User: The target is bacterial translation initiation factor IF-3: MVEVAPNAKPPVCKIMDYGKYKYEQAQKARESRKNQQQTVVKEQKFRPKIDEHDYQTKKANVERFLEKGNKVKVTIMFRGREQSRPELGYRLLERLAEDIQEVGQVESRPKQDGRNMTMVLGPVRKGKK

The starting binder is: DKELRLIIYSFLSELKDYMYEYEDILENGYEDAEYLFIKLTREFIQAFINFRNEIIEWIEENQ

Co-folded model of the target and the binder:
């Protein structure tokens, strides 16, 4: 006597419970950030004649982005006659690059872009500090 | 929270930069002042959006 169990296997569309899917995506994102820093390009803007307090605040923010595994586009904003003084921007960017070398590295050297000067910093690959 | 404080103070520092930019345009009467106002305002709106996104990310990381 042969038992027959006719089963049809229709093509399986992945029908996901939206709530469970959303939870699982959020959990995977948290785990991915925890295990592998997710790379996002953040922007930090500076003025050529930035005062020391503002410099330290913005530098700390750049360090924060780099420690989280983000790239940072650093933008120097020149006003009017400041555009004739590009050395102020290069000097500031050189200072910043040196100041953050424990957590970051230069990925794109300074270049002028209209009234702005930009540099891209990337994270160094480090364990927890 | 030190990180949240840094996010907020960094944004306030950026607002100060915009204040100086607006004042510079107002005080100096540049020929292209209207263009500069429009451009600066667009940048300011984007900066606020970026700040909002920073806050959202902080919340997601600290749940």
């Amino acid at each position: 006597m042969v038992e027959v169990a006719p089963n049809a296997k229709p093509p399986v569309c992945k029908i996901m419970d939206y709530g469970k899917y959303k939870y699982e995506q959020a959990q995977k994102a948290r785990e991915s950030r925890k295990n592998q820093q997710q790379t996002v390009v953040k922007e930090q803007k500076f003025r050529p004649k930035i005062d020391e307090h503002d410099y330290q605040t913005k530098k700390a923010n750049v360090e924060r982005f780099l420690e989280k595994g983000n790239k940072v586009k650093v933008t120097i904003m020149f006003r009017g006659r400041e555009q004739s003084r590009p050395e102020l921007g290069y000097r500031l960017l050189e200072r910043l690059a040196e100041d953050i070398q424990e957590v970051g590295q230069v990925e794109s050297r300074p270049k002028q872009d209209g009234r702005n000067m930009t540099m891209v910093l990337g994270p160094v690959r480090k364990g927890k500090k | 929270d030190k990180e949240l404080r840094l996010i907020i103070y960094s944004f306030l520092s950026e607002l100060k930069d915009y204040m100086y930019e607006y004042e510079d345009i107002l005080e100096n009467g540049y020929e292209d002042a209207e263009y500069l106002f429009i451009k600066l305002t667009r940048e300011f709106i984007q900066a606020f959006i970026n700040f909002r996104n920073e806050i959202i990310e902080w919340i997601e990381e600290n749940q």

Model: Every structure and outcome here is computed, and none comes from a binding measurement.

User: Would E3I/I7T, in the binder's first helix, mature affinity?

Model: No, predicted affinity erodes. Glu3 forms salt bridges with the target's Arg64 and Lys68, whereas uncharged Ile3 only grazes Arg64. Position 7 trades packing against Arg64 for a hydrogen bond to it. Either swap could be responsible, and the starting binder remains the incumbent, the best design so far.

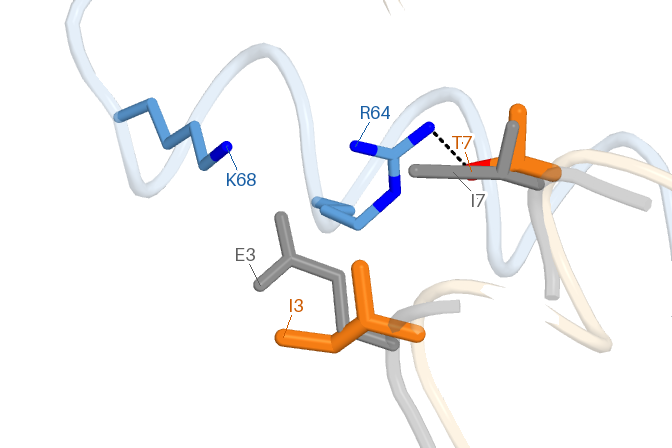
E3I/I7T beside the target's Arg64 and Lys68, with old side chains gray, new ones orange and target residues blue. Only one of the repeated predictions is pictured each time, with dashes for its possible hydrogen bonds; the description keeps to bonds found in a majority of the models.

User: Does L6Y/K16R disrupt association?

Model: Yes, predicted association is badly disrupted, and the mutant cannot be placed reliably. In the incumbent, Leu6 nestles against the target's Thr57, Ala60, Asn61 and Arg64, while Lys16 pairs with the target's Asp51 and Asp54. Arginine keeps the charge, so the bulky tyrosine is the likelier cause.

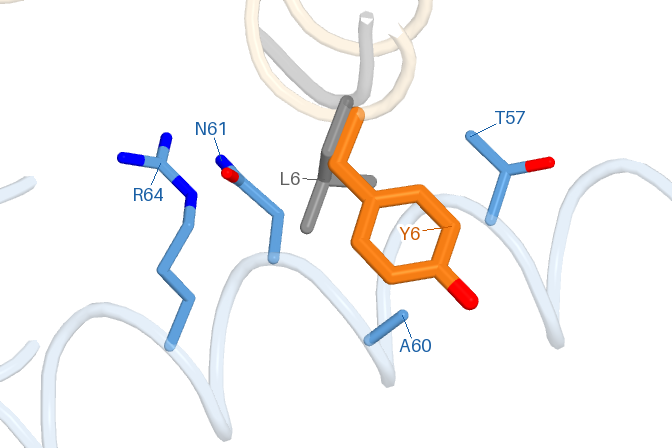
L6Y with the target's Thr57, Ala60, Asn61 and Arg64.

User: How would I7Q/E54W change the interaction?

Model: It is predicted to weaken it, leaving the binding position uncertain. Ile7 rests against the target's Arg64. The binder's Glu54, on the second helix, bridges the target's Lys42 and Arg64 and leans on Phe65. Tryptophan cannot form those salt bridges, though Gln7 may also contribute.

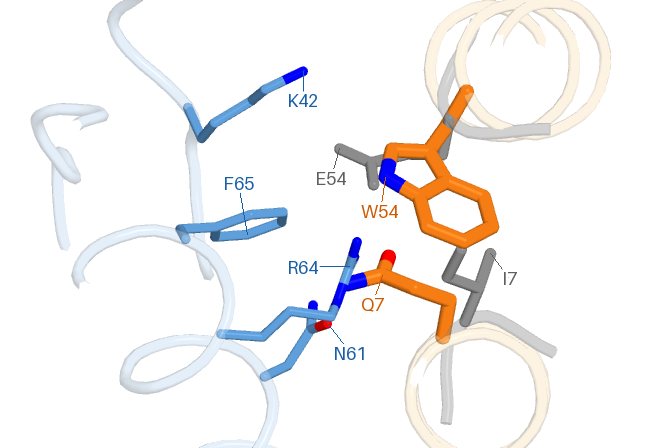
I7Q/E54W laid onto the earlier pose, with the target's Lys42, Asn61, Arg64 and Phe65.

User: True or false: L6A/S10V would boost affinity.

Model: False; predicted affinity goes down. Ala6 keeps none of leucine's steady contacts, Val10 touches the target's Asn61 as serine does, and the binder shifts position. Alanine is probably too short to seat the helix, although valine's effect is not separable.

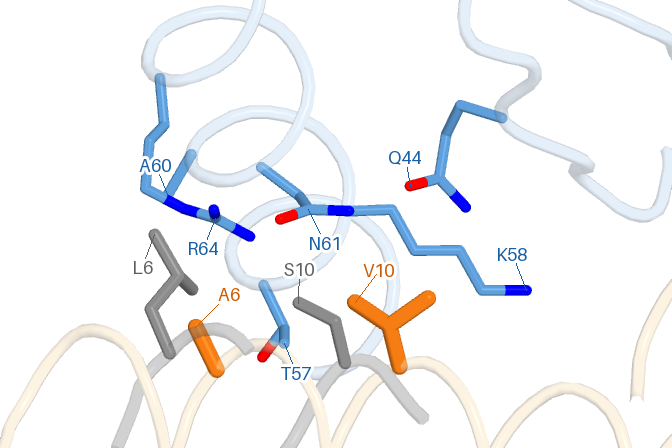
L6A/S10V among target residues including Thr57, Ala60, Asn61 and Arg64.

User: Would Y9D count as affinity-maturing?

Model: Yes, it matures predicted affinity, and this mutant becomes the incumbent. Both side chains merely brush the target's Thr57, and the binder's Glu54 even loses its bridge to Lys42, so the contacts don't explain the gain.

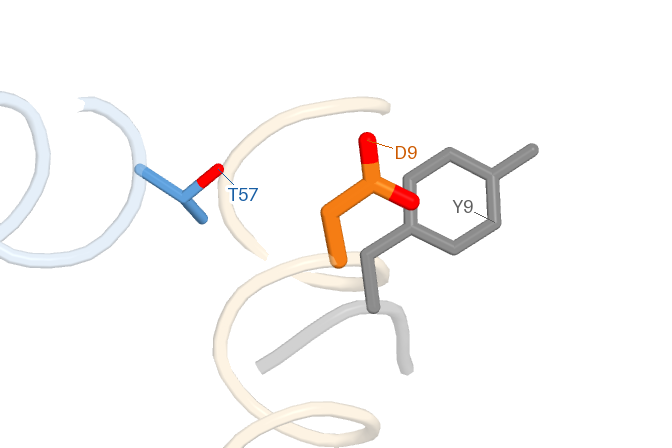
Y9D beside the target's Thr57.

User: Does adding K16R/E21Q disrupt association?

Model: No, modelled association is promoted, and both swaps carry forward. Gln21 keeps glutamate's packing on the target's Met77 and adds a hydrogen bond to its backbone, plausibly because an amide can donate where a carboxylate cannot. Lys16 by now only skims the target's Asp54, and Arg16 makes no lasting contact. The binder's Glu54 also regains Lys42.

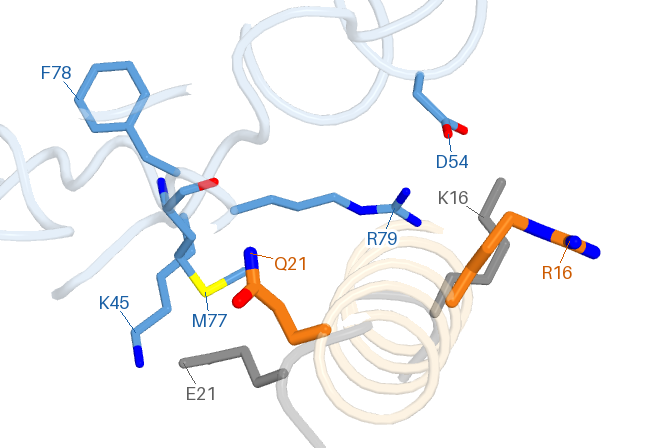
K16R/E21Q with the target's Lys45, Asp54, Met77, Phe78 and Arg79.

User: How would S10A/N28E change the interaction?

Model: It is expected to strengthen it, making this the new incumbent. Ala10 sits against the target's Asn61 as serine does, while position 28 turns a hydrogen bond with the target's Arg81 into a salt bridge. That charge pairing and alanine's liking for helices may both help, even though the binder's Tyr30 leaves Gly80.

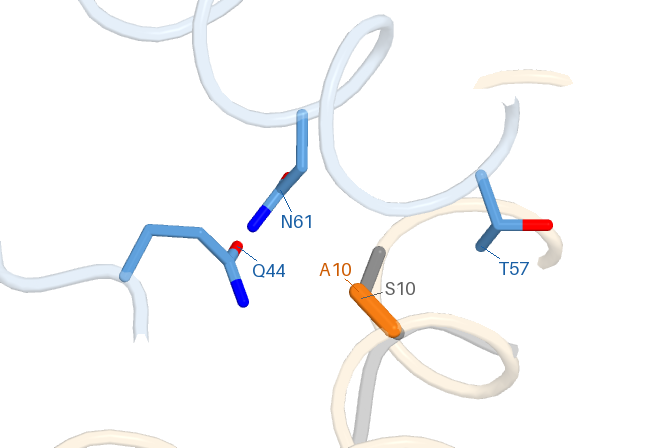
S10A with the target's Gln44, Thr57 and Asn61.

User: True or false: E54M/E57R would raise affinity.

Model: False; computed affinity falls sharply. Both binder glutamates pair with the target's Lys42, and Glu54 also engages Arg64 and Phe65. Met54 hardly reaches Arg64, Arg57 finds no stable partner, and the binder's Leu6, Ile7 and Glu14 lose some packing. This basic patch appears to need acidic partners.

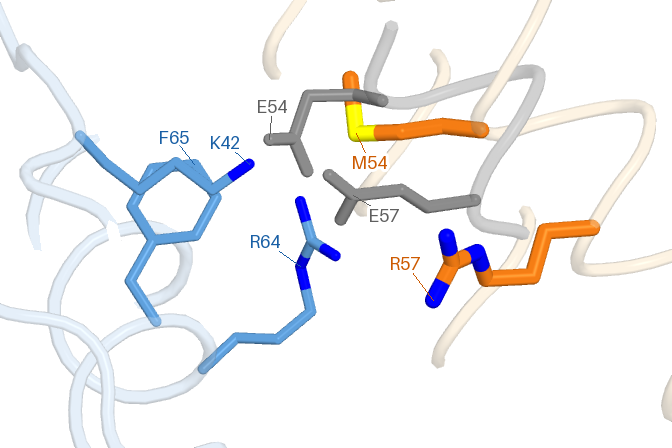
E54M/E57R with the target's Lys42, Arg64 and Phe65.

User: Is E14Y/D17N an affinity-maturing change?

Model: No, predicted affinity erodes severely, and no dependable pose emerges. In the incumbent, Glu14 lies against the target's Lys45, and Asp17 bridges the target's Arg47 and Lys58. Removing two negative charges from this positive surface is a plausible cause, as is tyrosine's bulk.

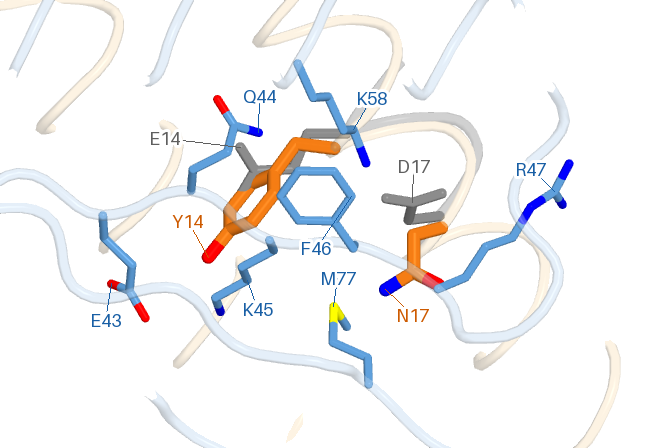
E14Y/D17N laid onto the earlier pose, near target residues including Lys45, Arg47 and Lys58.

User: Does E54F alone disrupt association?

Model: Yes, strongly, in the prediction. Phe54 still meets the target's Phe65 but forfeits the salt bridges to Lys42 and Arg64. Since this swap stands alone, it is good evidence that aromatic packing cannot replace glutamate's charge here.

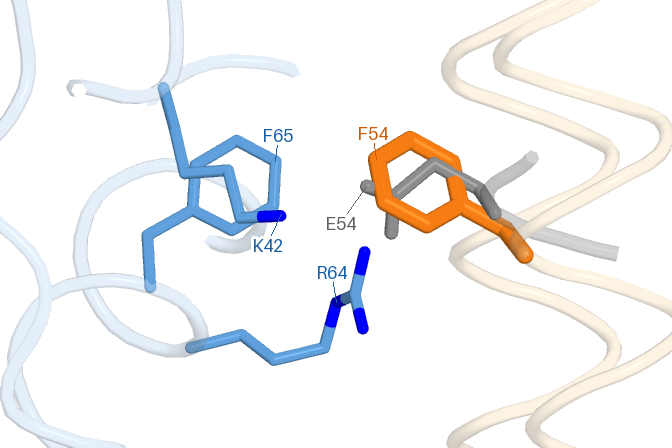
E54F with the target's Lys42, Arg64 and Phe65.

User: What would A10W/E54L do to the interaction?

Model: It is predicted to weaken it greatly, with no trustworthy placement. Leucine removes the same two salt bridges, and tryptophan puts a large ring where Ala10 meets the target's Asn61. Either could be enough.

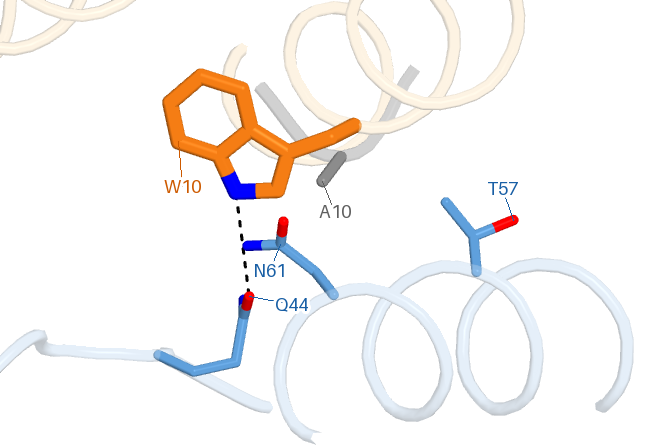
A10W with the target's Gln44, Thr57 and Asn61.

User: True or false: S13V/E54D would boost affinity.

Model: False; modelled affinity goes down. Val13 exchanges serine's hydrogen bond to the target's Asp54 for packing against that residue and Lys58. The binder's new Asp54 keeps glutamate's partners, but its Glu14, Asp17 and Gln21 each lose a contact. The missing hydrogen bond or the shorter acid could be responsible.

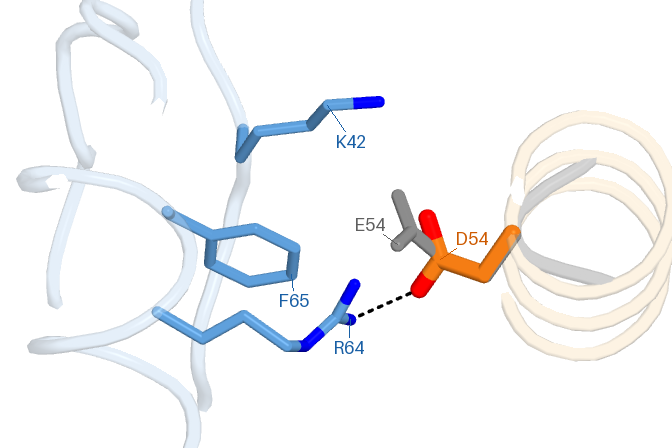
E54D with the target's Lys42, Arg64 and Phe65, the old binder laid onto the new pose.

User: Would A10F mature affinity?

Model: No, expected affinity drops steeply, and the pose becomes unreliable. Alanine sits against the target's Asn61, where there is probably no room for a ring. That also fits the tryptophan mutant.

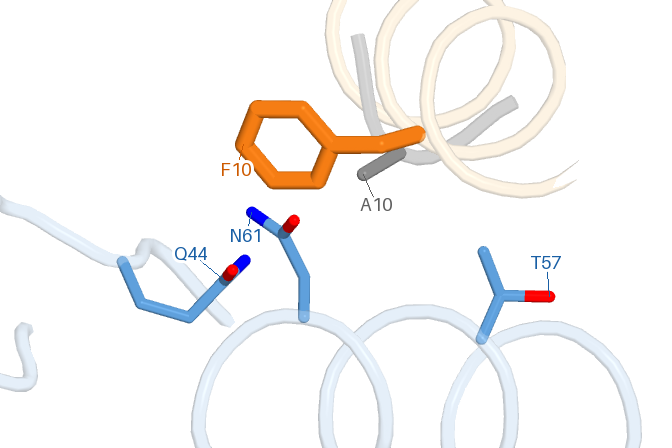
A10F with the target's Gln44, Thr57 and Asn61.

User: Does D9E/Y18K disrupt association?

Model: Yes, predicted association suffers. Position 9 still just grazes the target's Thr57. Tyr18, however, hydrogen-bonds to the target's Lys45 and packs against Met77, whereas Lys18 loses both and brings a positive charge near Lys45. That makes it the likelier cause, and the binder's Glu14, Asp17 and Gln21 lose contacts too.

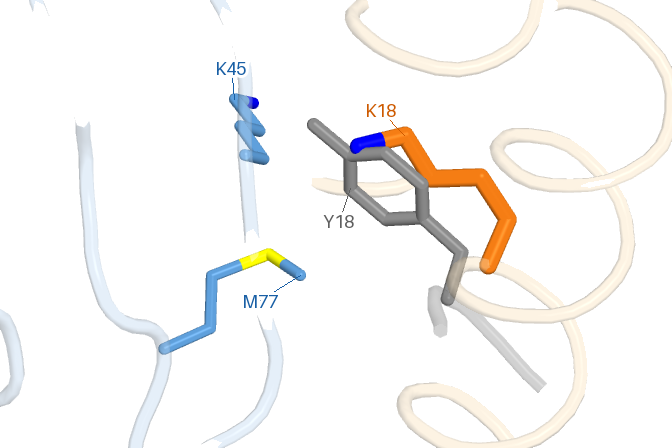
Y18K with the target's Lys45 and Met77.

User: How would E3F change the interaction?

Model: It likely wouldn't change predicted binding, so the incumbent stays. Phe3 keeps the packing on the target's Arg64 but gives up the salt bridges to Arg64 and Lys68. The binder's Glu57 picks up Lys68, perhaps compensating. Glu3's charge therefore seems dispensable in this design.

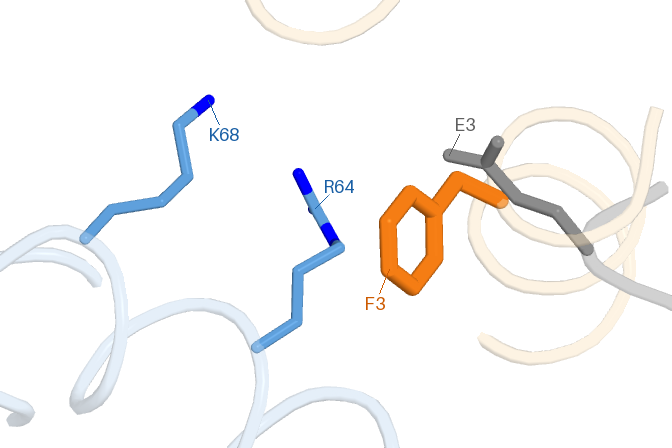
E3F with the target's Arg64 and Lys68.

User: True or false: D24E/E57L would increase affinity.

Model: False; predicted affinity declines. Glu24 preserves aspartate's packing on the target's Arg79 and its hydrogen bond to the Gly80 backbone, but loses the salt bridges to Arg79 and Arg115, suggesting that length matters alongside charge. Leu57 also trades a bridge to the target's Lys42 for contact with Gln37, so either swap may contribute.

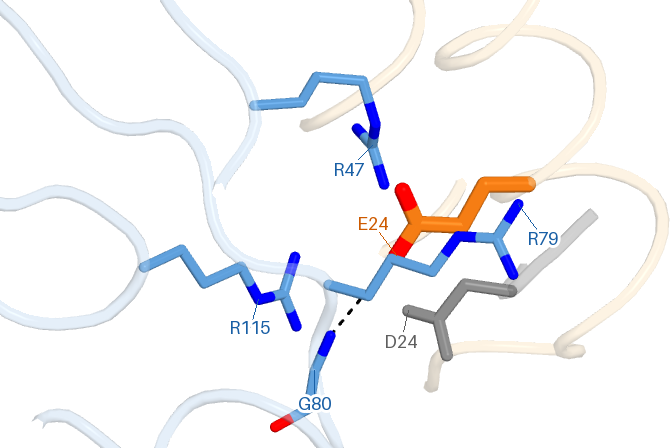
D24E with the target's Arg47, Arg79, Gly80 and Arg115.

User: Would L6F/E23N be considered affinity-maturing?

Model: No, computed affinity erodes heavily, and the binder cannot be positioned with confidence. Glu23 scarcely contacts the target's Arg79, whereas Leu6 fits against Thr57, Ala60, Asn61 and Arg64. As with tyrosine, a ring at position 6 is the stronger suspect.

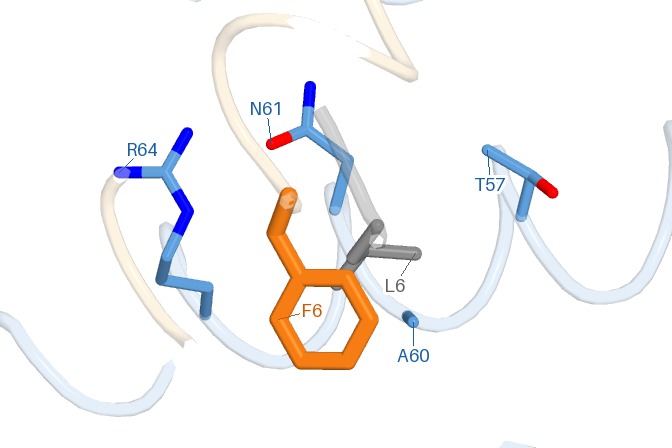
L6F with the target's Thr57, Ala60, Asn61 and Arg64.

User: Does E14S/Y30G disrupt association?

Model: Yes, modelled association weakens. Ser14 gives up glutamate's packing on the target's Lys45 and only brushes Gln44 and Lys58. In the binder's loop, Gly30 loses tyrosine's contact with the target's Arg115, and nearby Glu28 loses its bridge to Arg81. Both swaps strip away contact, so neither can be singled out.

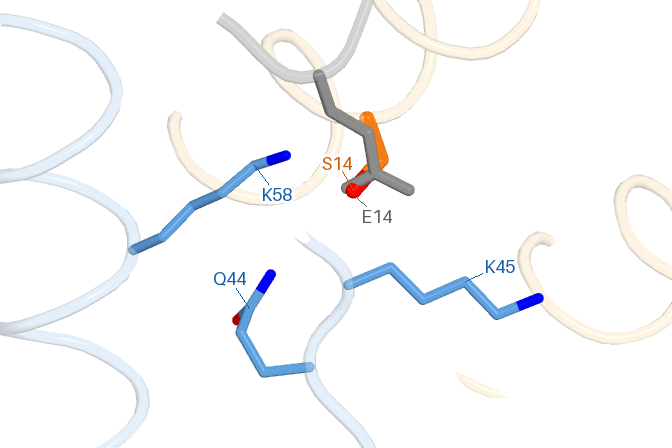
E14S with the target's Gln44, Lys45 and Lys58.

User: Which design is best overall?

Model: The incumbent carrying Y9D/S10A/K16R/E21Q/N28E is predicted to bind far better than the start, with a confidently modelled interface. In that model, its Arg16 does pair with the target's Asp54, and Gln21 hydrogen-bonds to the backbone of both Met77 and Phe78.

Its sequence is: DKELRLIIDAFLSELRDYMYQYEDILEEGYEDAEYLFIKLTREFIQAFINFRNEIIEWIEENQ

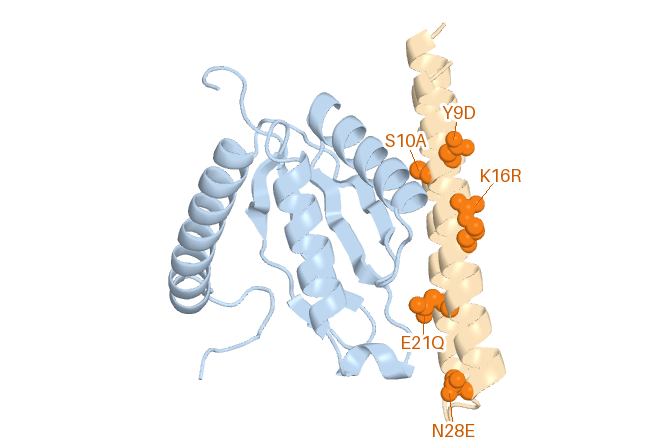
The final complex, with the target pale blue, the binder pale orange and side chains that differ from the start as orange spheres.

User: What does this target want from a binder?

Model: The predictions favor well-placed acids against its largely basic surface. The clearest case is the binder's Glu54, between the target's Lys42 and Arg64. Mutants with several swaps also point to Asp17 by the target's Arg47 and Lys58, Asp24 by Arg79 and Arg115, Glu28 by Arg81 and Glu57 by Lys42. Asp9 helps for reasons that remain unclear, while position 3 tolerates phenylalanine.

Against the target helix bearing Asn61, they favor leucine at binder position 6 and a small residue such as alanine at 10. Further along, they favor keeping the binder's Ser13, Glu14, Tyr18 and Tyr30, with glutamine at 21 to engage the target's backbone, though none of these is tested alone.

The changes to avoid, by these predictions, are rings at binder positions 6 and 10, hydrophobic replacements for Glu54, and positive charges facing the target's Lys42 or Lys45.